# Reading a nanobody interface on a single-stranded DNA-binding protein

The target is the single-stranded DNA-binding protein from Acetomicrobium, and the binder is a nanobody; residues are numbered sequentially along each chain as shown.

Target: MENLTLKEKMDVNEVKISGYLHFLSGESIKENRCGRYFQCSIRRDFIDINGEPRHDYLLLRTYDPRIEEILCSLEDGAPIYVEGEARSSLGSGKMYILIKNVEPLS

Starting binder: QVQLVESGGGLVQAGGSLRLSCAASGRTSSIDAVGWFRQAPGKERDIVAAIWLRNGKLYYADSVKGRFTISRDNAKNTVYLQMNSLKPEDTAVYYCNAGMDDPASGGYVYSWGQGTQVTVSS

Backbone model:
């Protein structure tokens, strides 16, 4: 039995995910009305619902210069752990993970 | 266009070993991942092991952990499955597949080999 109240269940948006850092081939630094932000992705290798190997690239975003500095200090392919929340871009609806915390795993 | 050819199957006694090979030809540089699968009589085809070639990540089904090892030789465009401590329940046709991104469709596609029989006698 979960200890969360009904209202608390309605407010859950937590992502905890590990994988490999992947820098975008295009522009990583952009700006919107919320400010300057940095984007990269996290690659995950997995066995899909059909029992077959494949991968995902999940978009990561941060407006925090300290998190950007950590990410930029790492090499492409570095193992990382990320905590954050699922968000979407206005208009396109494209999903991304807004990073709250990042930890290098090597 | 990737073609896959499995080899190394055969008859072996329980406790024995075999090494399967999955040789790739064609556009082998586009291969992202290689998986080994098996299908026993009357059963569905199930994944046994996989390797993602970009980062070297490995996967093993619980039934083969500690007994089977997947590896690769990039110079020969070949992925291997070393099968040790074989049991009668490992008897199956073993297939490899190669997964790759398909830029034309934006999807992910698989090529399959024709399979190699492994028979483990008691």
């Amino acid at each position: 039995m979960e200890n969360l109240t009904l209202k608390e269940k309605m407010d859950v948006n937590e992502v905890k995910i590990s994988g490999y850092l992947h820098f975008l081939s295009g522009e990583s630094i952009k700006e919107n009305r919320c400010g300057r932000y940095f984007q990269c992705s996290i690659r995950r290798d997995f066995i899909d619902i059909n029992g077959e190997p494949r991968h995902d690239y999940l978009l990561l975003r941060t407006y925090d210069p300290r998190i950007e500095e950590i990410l930029c200090s790492l090499e492409d392919g570095a193992p990382i752990y990320v905590e954050g929340e699922a968000r979407s871009s206005l208009g396109s609806g494209k999903m991304y993970i807004l990073i709250k915390n990042v930890e290098p795993l090597s | 266009q990737v073609q896959l050819v499995e080899s190394g199957g055969g008859l072996v006694q329980a406790g024995g070993s075999l090494r399967l090979s999955c040789a790739a030809s064609g556009r082998t540089s586009s291969i992202d991942a290689v998986g080994w699968f098996r299908q026993a009589p009357g059963k569905e085809r199930d994944i046994v092991a996989a390797i993602w070639l970009r980062n070297g990540k490995l996967y093993y089904a619980d039934s083969v952990k500690g007994r089977f090892t997947i590896s690769r030789d990039n110079a020969k465009n070949t992925v291997y499955l070393q099968m040790n401590s074989l049991k009668p329940e490992d008897t199956a046709v073993y297939y490899c597949n190669a997964g790759m991104d398909d830029p034309a469709s934006g999807g992910y596609v698989y090529s399959w080999g024709q399979g190699t029989q492994v028979t483990v006698s008691s």

Every structure and every binding effect described here is computed; none has been measured in a laboratory.

## First probes of the three loops

Trial 1. The starting binder is the first working design. In its CDR2, N55G removes a polar side chain and leaves only hydrogen. What does that do to binding?

Prediction: N55G scores level with the working design, which stays as it is. Asn55 hydrogen-bonds to the target's Asp45. Gly55 loses that bond and only grazes the target's Tyr20. The likely inference is that this hydrogen bond contributes little here.

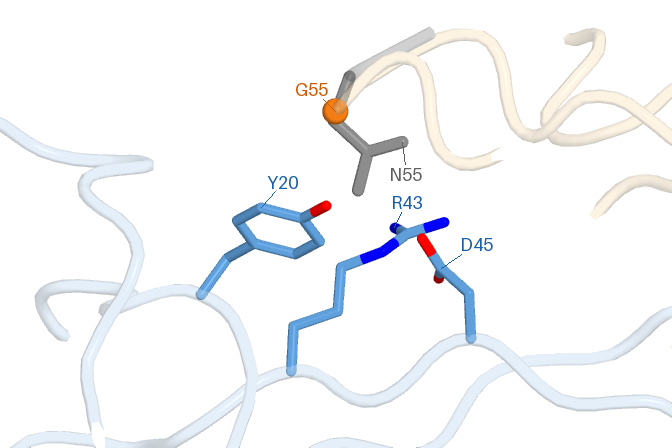
Close-up of N55G, with the old side chain in gray, the new one in orange and target residues Tyr20, Arg43 and Asp45 in blue. These views use one predicted model apiece and draw its polar contacts as dashes; the description keeps to bonds found in a majority of the models.

Trial 2. In CDR3, D101N trades an acidic side chain for a neutral one of nearly the same size. Is the charge dispensable?

Prediction: D101N is disfavored by the calculation, and the working design is kept. Asp101 hydrogen-bonds to the target's His55. With Asn101 the model no longer settles on a dependable placement, so there are no new contacts to compare. Asparagine can still hydrogen-bond, which suggests that the negative charge matters beside a histidine.

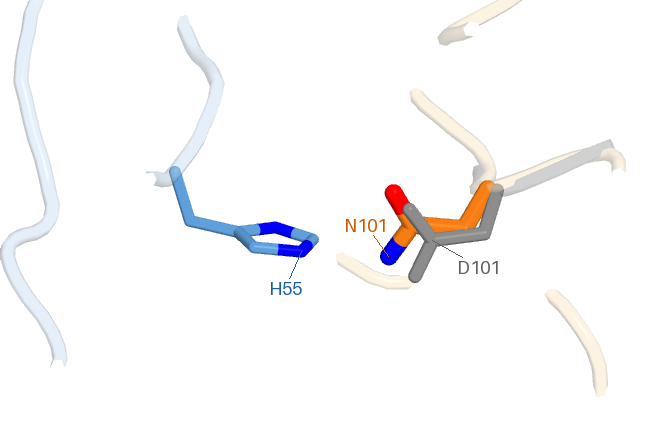
Close-up of D101N, the variant laid onto the earlier design's pose, with target residue His55.

Trial 3. In CDR1, A33K replaces a very small side chain with a long, positively charged one. Can the interface take it?

Prediction: A33K is expected to reduce affinity by a large margin, and it is not carried forward. Ala33 rests against the target's Pro53. For Lys33 the model offers no trustworthy arrangement. A plausible reason is that a long, charged group suits a spot beside proline poorly.

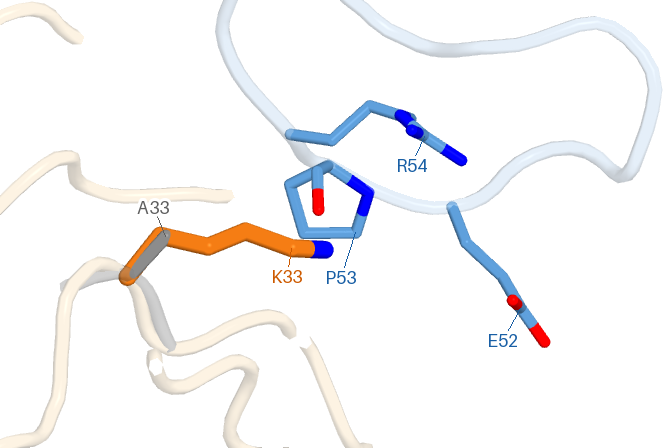
Close-up of A33K, the variant laid onto the earlier design's pose, with target residues Glu52, Pro53 and Arg54.

## The CDR3 tyrosines

Trial 4. Near the end of CDR3, Y110V swaps a large aromatic side chain with a hydroxyl for a small, greasy one. Gain or loss?

Prediction: Y110V is predicted to bind better, and it becomes the working design. Tyr110 lies against the target's Glu52 and Pro53 and hydrogen-bonds to the backbone of Pro53. Val110 keeps only a light touch on Glu52. Meanwhile the binder's Tyr108 gains a hydrogen bond to that same Pro53 backbone. Perhaps this replacement bond helps offset the loss, though the contacts do not fully explain a gain.

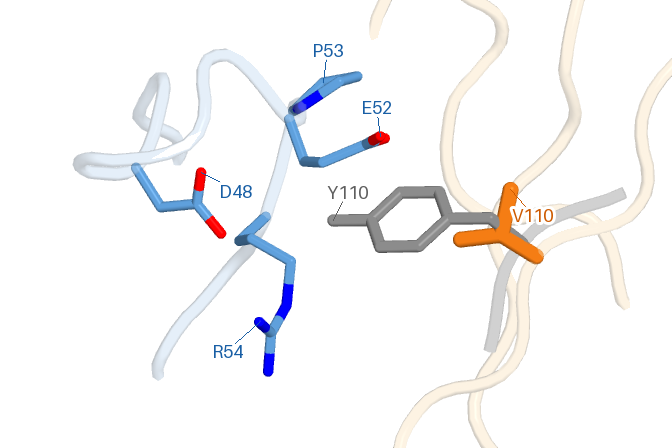
Close-up of Y110V, with target residues Asp48, Glu52, Pro53 and Arg54.

Trial 5. Two residues earlier in CDR3, Y108F keeps the aromatic ring and deletes only the hydroxyl. How much can one hydroxyl matter?

Prediction: Y108F scores far below the working design, which is retained. Tyr108 hydrogen-bonds to the backbone of the target's Pro53 and packs against the target's Arg54 and His55. With Phe108, no reliable binding arrangement emerges. Phenylalanine could still offer its ring but not the hydrogen bond, so the hydroxyl is probably important.

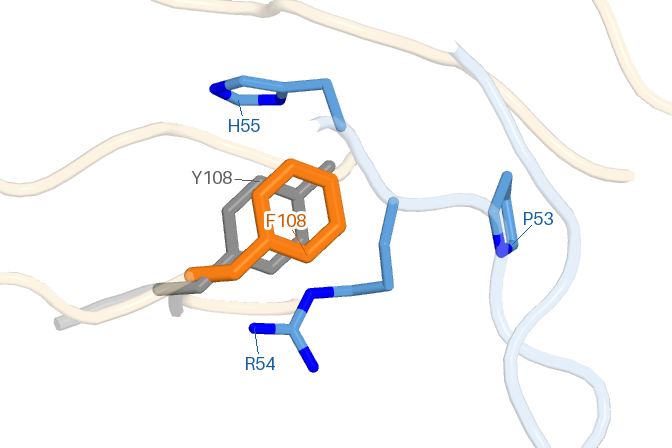
Close-up of Y108F, the variant laid onto the earlier design's pose, with target residues Pro53, Arg54 and His55.

Trial 6. At the same position, Y108E removes the ring and brings in a negative charge. The target's Arg54 is close by, so could charge stand in for aromaticity?

Prediction: Y108E is expected to reduce affinity strongly, and the working design does not change. Tyr108's contacts with Pro53, Arg54 and His55 are the ones at stake, and the model finds no convincing way to seat Glu108. The inference is that an acidic group cannot replace the aromatic surface, even with an arginine nearby.

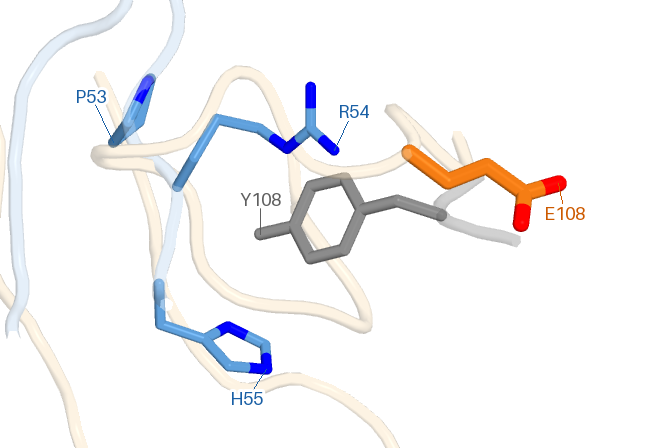
Close-up of Y108E, the variant laid onto the earlier design's pose, with target residues Pro53, Arg54 and His55.

## The CDR1 residues near Arg43 and Pro53

Trial 7. In CDR1, D32E keeps the negative charge and lengthens the side chain by one carbon. Does reach matter?

Prediction: D32E is favored by the calculation and enters the working design. Asp32 forms a salt bridge with the target's Arg43, and it both packs on and hydrogen-bonds to the target's His55. Glu32 keeps the salt bridge and the packing but gives up the hydrogen bond. Elsewhere, Val110 now packs on the target's Glu52, while the binder's Arg54 loses a hydrogen bond to the target's His22. Retaining the charge fits the retained salt bridge, but this mixed tally does not show why glutamate is better.

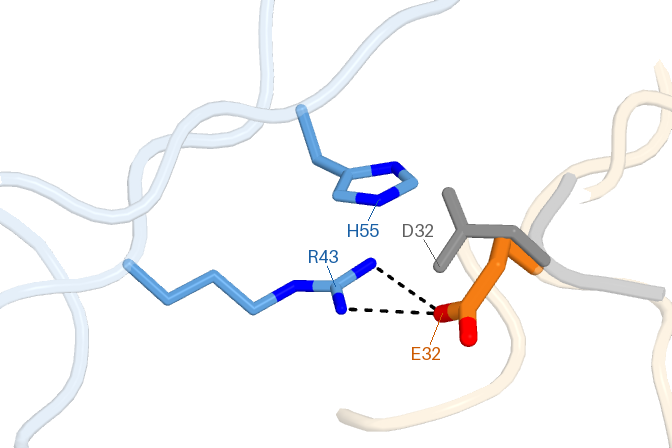
Close-up of D32E, with target residues Arg43 and His55.

Trial 8. Again at position 32, E32W gives up the acid for a large aromatic side chain. Can bulk pay for the lost charge?

Prediction: E32W is predicted to bind far worse, so Glu32 stays. Glu32 pairs with the target's Arg43 and packs on His55. The model cannot place the Trp32 variant with any confidence. Tryptophan has no charge with which to answer Arg43, and that is the likeliest cost.

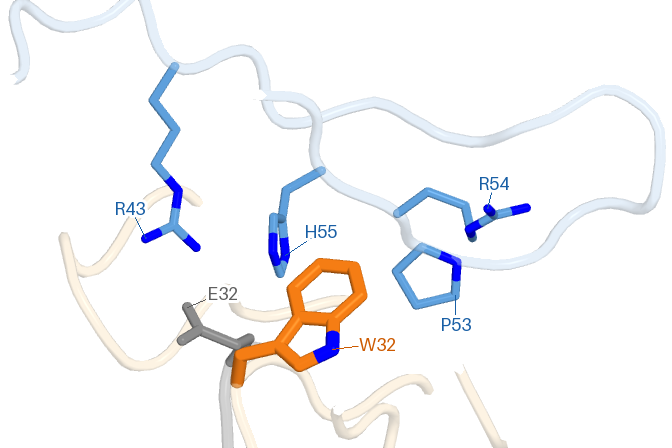
Close-up of E32W, with target residues Arg43, Pro53, Arg54 and His55.

Trial 9. One residue along, A33P exchanges alanine for a rigid residue that is also nonpolar and only modestly larger. Is being nonpolar enough?

Prediction: A33P falls far below the working design and is dropped. Ala33 packs on the target's Pro53, whereas the Pro33 variant yields no dependable set of contacts. Since proline restricts the backbone, it may disturb the shape of CDR1. Together with A33K, this suggests that position 33 has little tolerance for change.

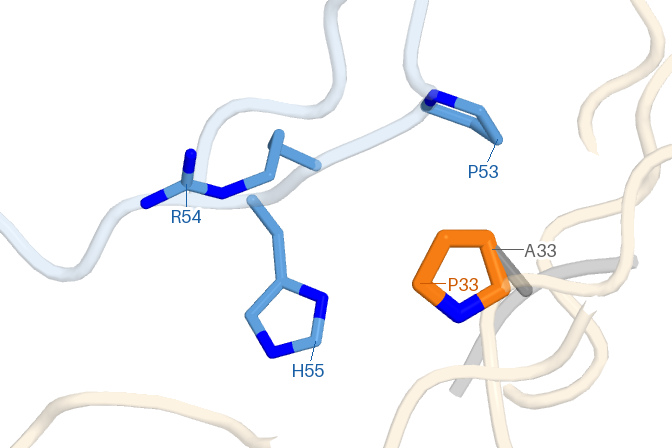
Close-up of A33P, with target residues Pro53, Arg54 and His55.

## From the CDR3 acid to the CDR2 strand

Trial 10. Back in CDR3, D101G removes the acidic side chain altogether. What is left without it?

Prediction: D101G is strongly disfavored by the calculation, and Asp101 is kept. That residue hydrogen-bonds to the target's His55, and glycine has no side chain to do so. The model reaches no firm placement for the variant. With D101N also unfavorable, the acid itself appears to be what suits this spot.

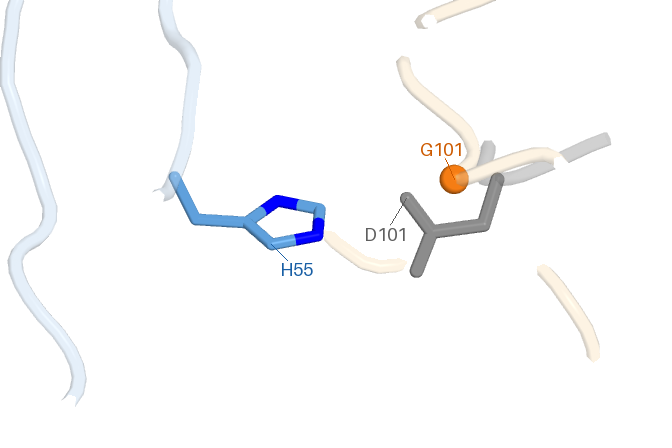
Close-up of D101G, the variant laid onto the earlier design's pose, with target residue His55.

Trial 11. In CDR2, K57Y turns a flexible, positively charged side chain into an aromatic one. Does a ring serve as well?

Prediction: K57Y is expected to reduce affinity greatly, and the working design holds. Lys57 hydrogen-bonds to the backbone of the target's Asp45. No credible arrangement is found for Tyr57. Losing a positive charge next to an acidic residue is a reasonable, though unproven, explanation.

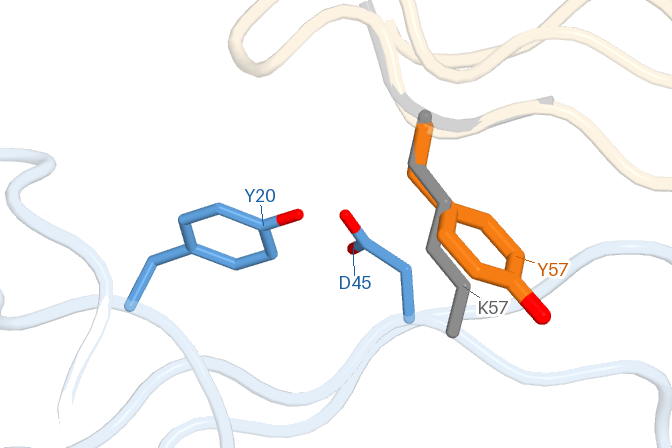
Close-up of K57Y, the variant laid onto the earlier design's pose, with target residues Tyr20 and Asp45.

Trial 12. Also in CDR2, W52I keeps a hydrophobic residue but loses the broad aromatic surface. Is greasiness sufficient?

Prediction: W52I scores far below the working design and is not adopted. Trp52 covers the target's Asp45, Phe46, Ile47 and Pro53, and it hydrogen-bonds to the backbone of the target's Arg54. The isoleucine variant gives no pose worth trusting. Isoleucine is smaller and cannot make a side-chain hydrogen bond, so both losses may contribute.

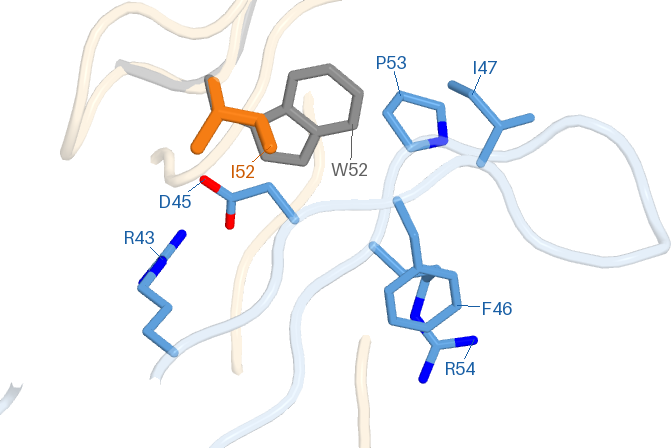
Close-up of W52I, the variant laid onto the earlier design's pose, with target residues Arg43, Asp45, Phe46, Ile47, Pro53 and Arg54.

Trial 13. Y108E returns in CDR3, this time with Glu32 present in CDR1. Does the changed background rescue it?

Prediction: Y108E is again predicted to bind far worse, and Tyr108 remains. The tyrosine still hydrogen-bonds to the backbone of the target's Pro53 and packs on Arg54 and His55, and once more the glutamate variant has no settled placement. The same inference holds: a charged, ringless side chain is a poor substitute here.

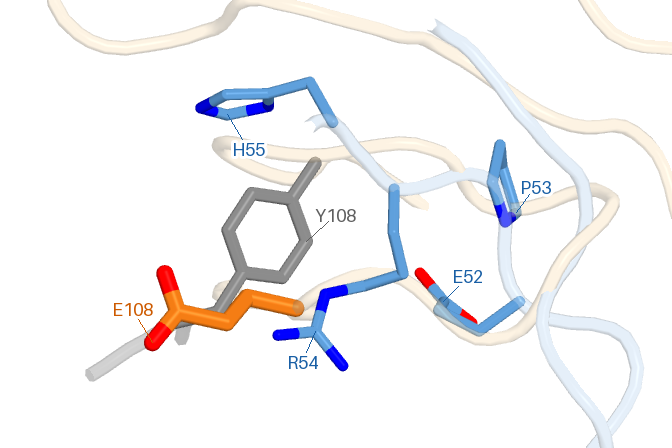
Close-up of Y108E, the variant laid onto the earlier design's pose, with target residues Glu52, Pro53, Arg54 and His55.

## The CDR2 tip

Trial 14. The binder's Arg54 sits close to the target's Arg43, like charge beside like. R54Y removes that apparent conflict. Does it help?

Prediction: R54Y scores below the working design, so Arg54 stays. Arg54 packs on the target's Arg43 despite the matching charges, and Tyr54 packs there too. The contacts therefore do not explain the loss. They do caution against assuming that a like-charge pair must be removed.

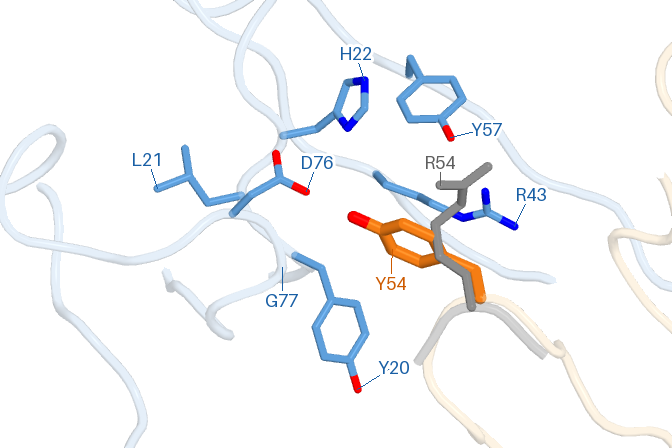
Close-up of R54Y, with target residues Tyr20, Leu21, His22, Arg43, Tyr57, Asp76 and Gly77.

Trial 15. Next to it, N55Y puts a large aromatic side chain with a hydroxyl where a small polar one stood. Is there something for it to reach?

Prediction: N55Y is expected to enhance affinity and becomes part of the working design. Asn55 packs on the target's Tyr20 and hydrogen-bonds to Asp45. Tyr55 gives up the Asp45 bond but packs on Tyr20, Arg43, Asp76 and Gly77, and hydrogen-bonds to His22 and Asp76. Nearby, the binder's Arg54 gains a hydrogen bond to the target's Tyr57, and Lys57 now packs on Tyr20 and Asp45. Ala33 loses its packing on Pro53. The larger aromatic surface probably accounts for much of the gain.

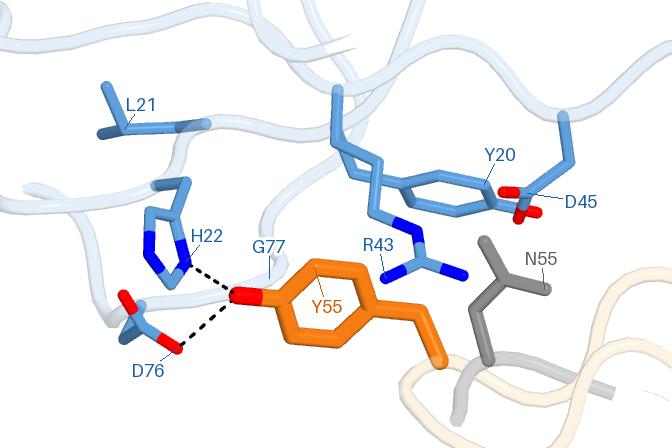
Close-up of N55Y, with target residues Tyr20, Leu21, His22, Arg43, Asp45, Asp76 and Gly77.

Trial 16. At position 52, W52M offers a long, flexible hydrophobic side chain in place of the indole. Does flexibility make up for the missing ring?

Prediction: W52M is predicted to bind far worse, and Trp52 is kept. It would have to replace the packing on the target's Asp45, Phe46, Ile47 and Pro53 and the hydrogen bond to the Arg54 backbone, yet the model gives no reliable picture of Met52 doing so. As with isoleucine, the missing aromatic surface is a likely cause.

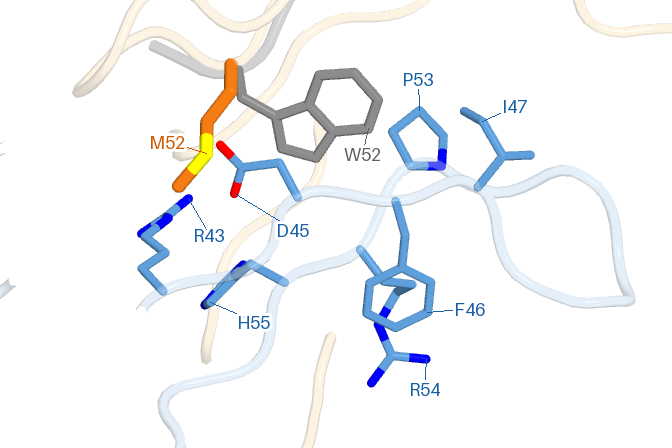
Close-up of W52M, the variant laid onto the earlier design's pose, with target residues Arg43, Asp45, Phe46, Ile47, Pro53, Arg54 and His55.

## The whole interface

The overall best is the working design after N55Y. It carries Y110V, D32E and N55Y, and is predicted to bind far better than the starting binder.

Final binder: QVQLVESGGGLVQAGGSLRLSCAASGRTSSIEAVGWFRQAPGKERDIVAAIWLRYGKLYYADSVKGRFTISRDNAKNTVYLQMNSLKPEDTAVYYCNAGMDDPASGGYVVSWGQGTQVTVSS

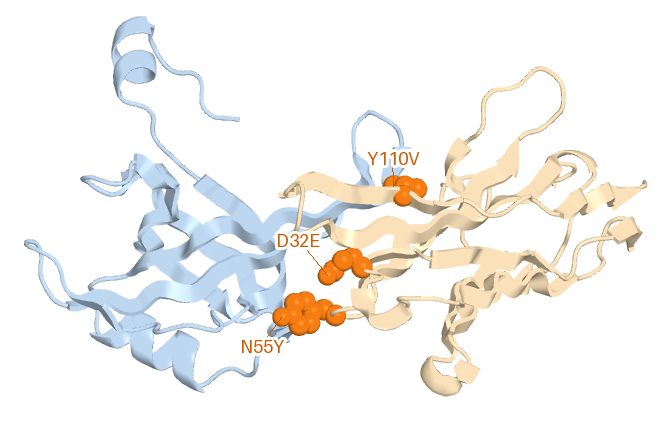
The whole final complex, with the target in pale blue, the binder in pale orange and the side chains that differ from the start as orange spheres.

What does this target want from a binder? The predictions favor a broad aromatic residue at 52, where tryptophan spans Asp45 to Pro53 and neither isoleucine nor methionine suffices. They favor tyrosine at 108, ring and hydroxyl together, since phenylalanine and glutamate both fail there. At 55 they favor tyrosine, which reaches Tyr20, His22 and Asp76; asparagine and glycine are about equal in the starting binder.

Charge matters in particular places. An acid suits position 32, facing Arg43, with glutamate preferred to aspartate, and aspartate suits 101, beside His55. Lysine is preferred to tyrosine at 57, near Asp45, and arginine to tyrosine at 54, though the reason at 54 is unclear.

Position 33 is best left as alanine: lysine and proline are both strongly disfavored, even though alanine's own contact with Pro53 disappears in the final design. At 110, valine is preferred to tyrosine, so more contact is not always better. What to avoid, then, is trimming the aromatic residues at 52 and 108, neutralizing the acids at 32 and 101, and judging a substitution by its contact tally alone.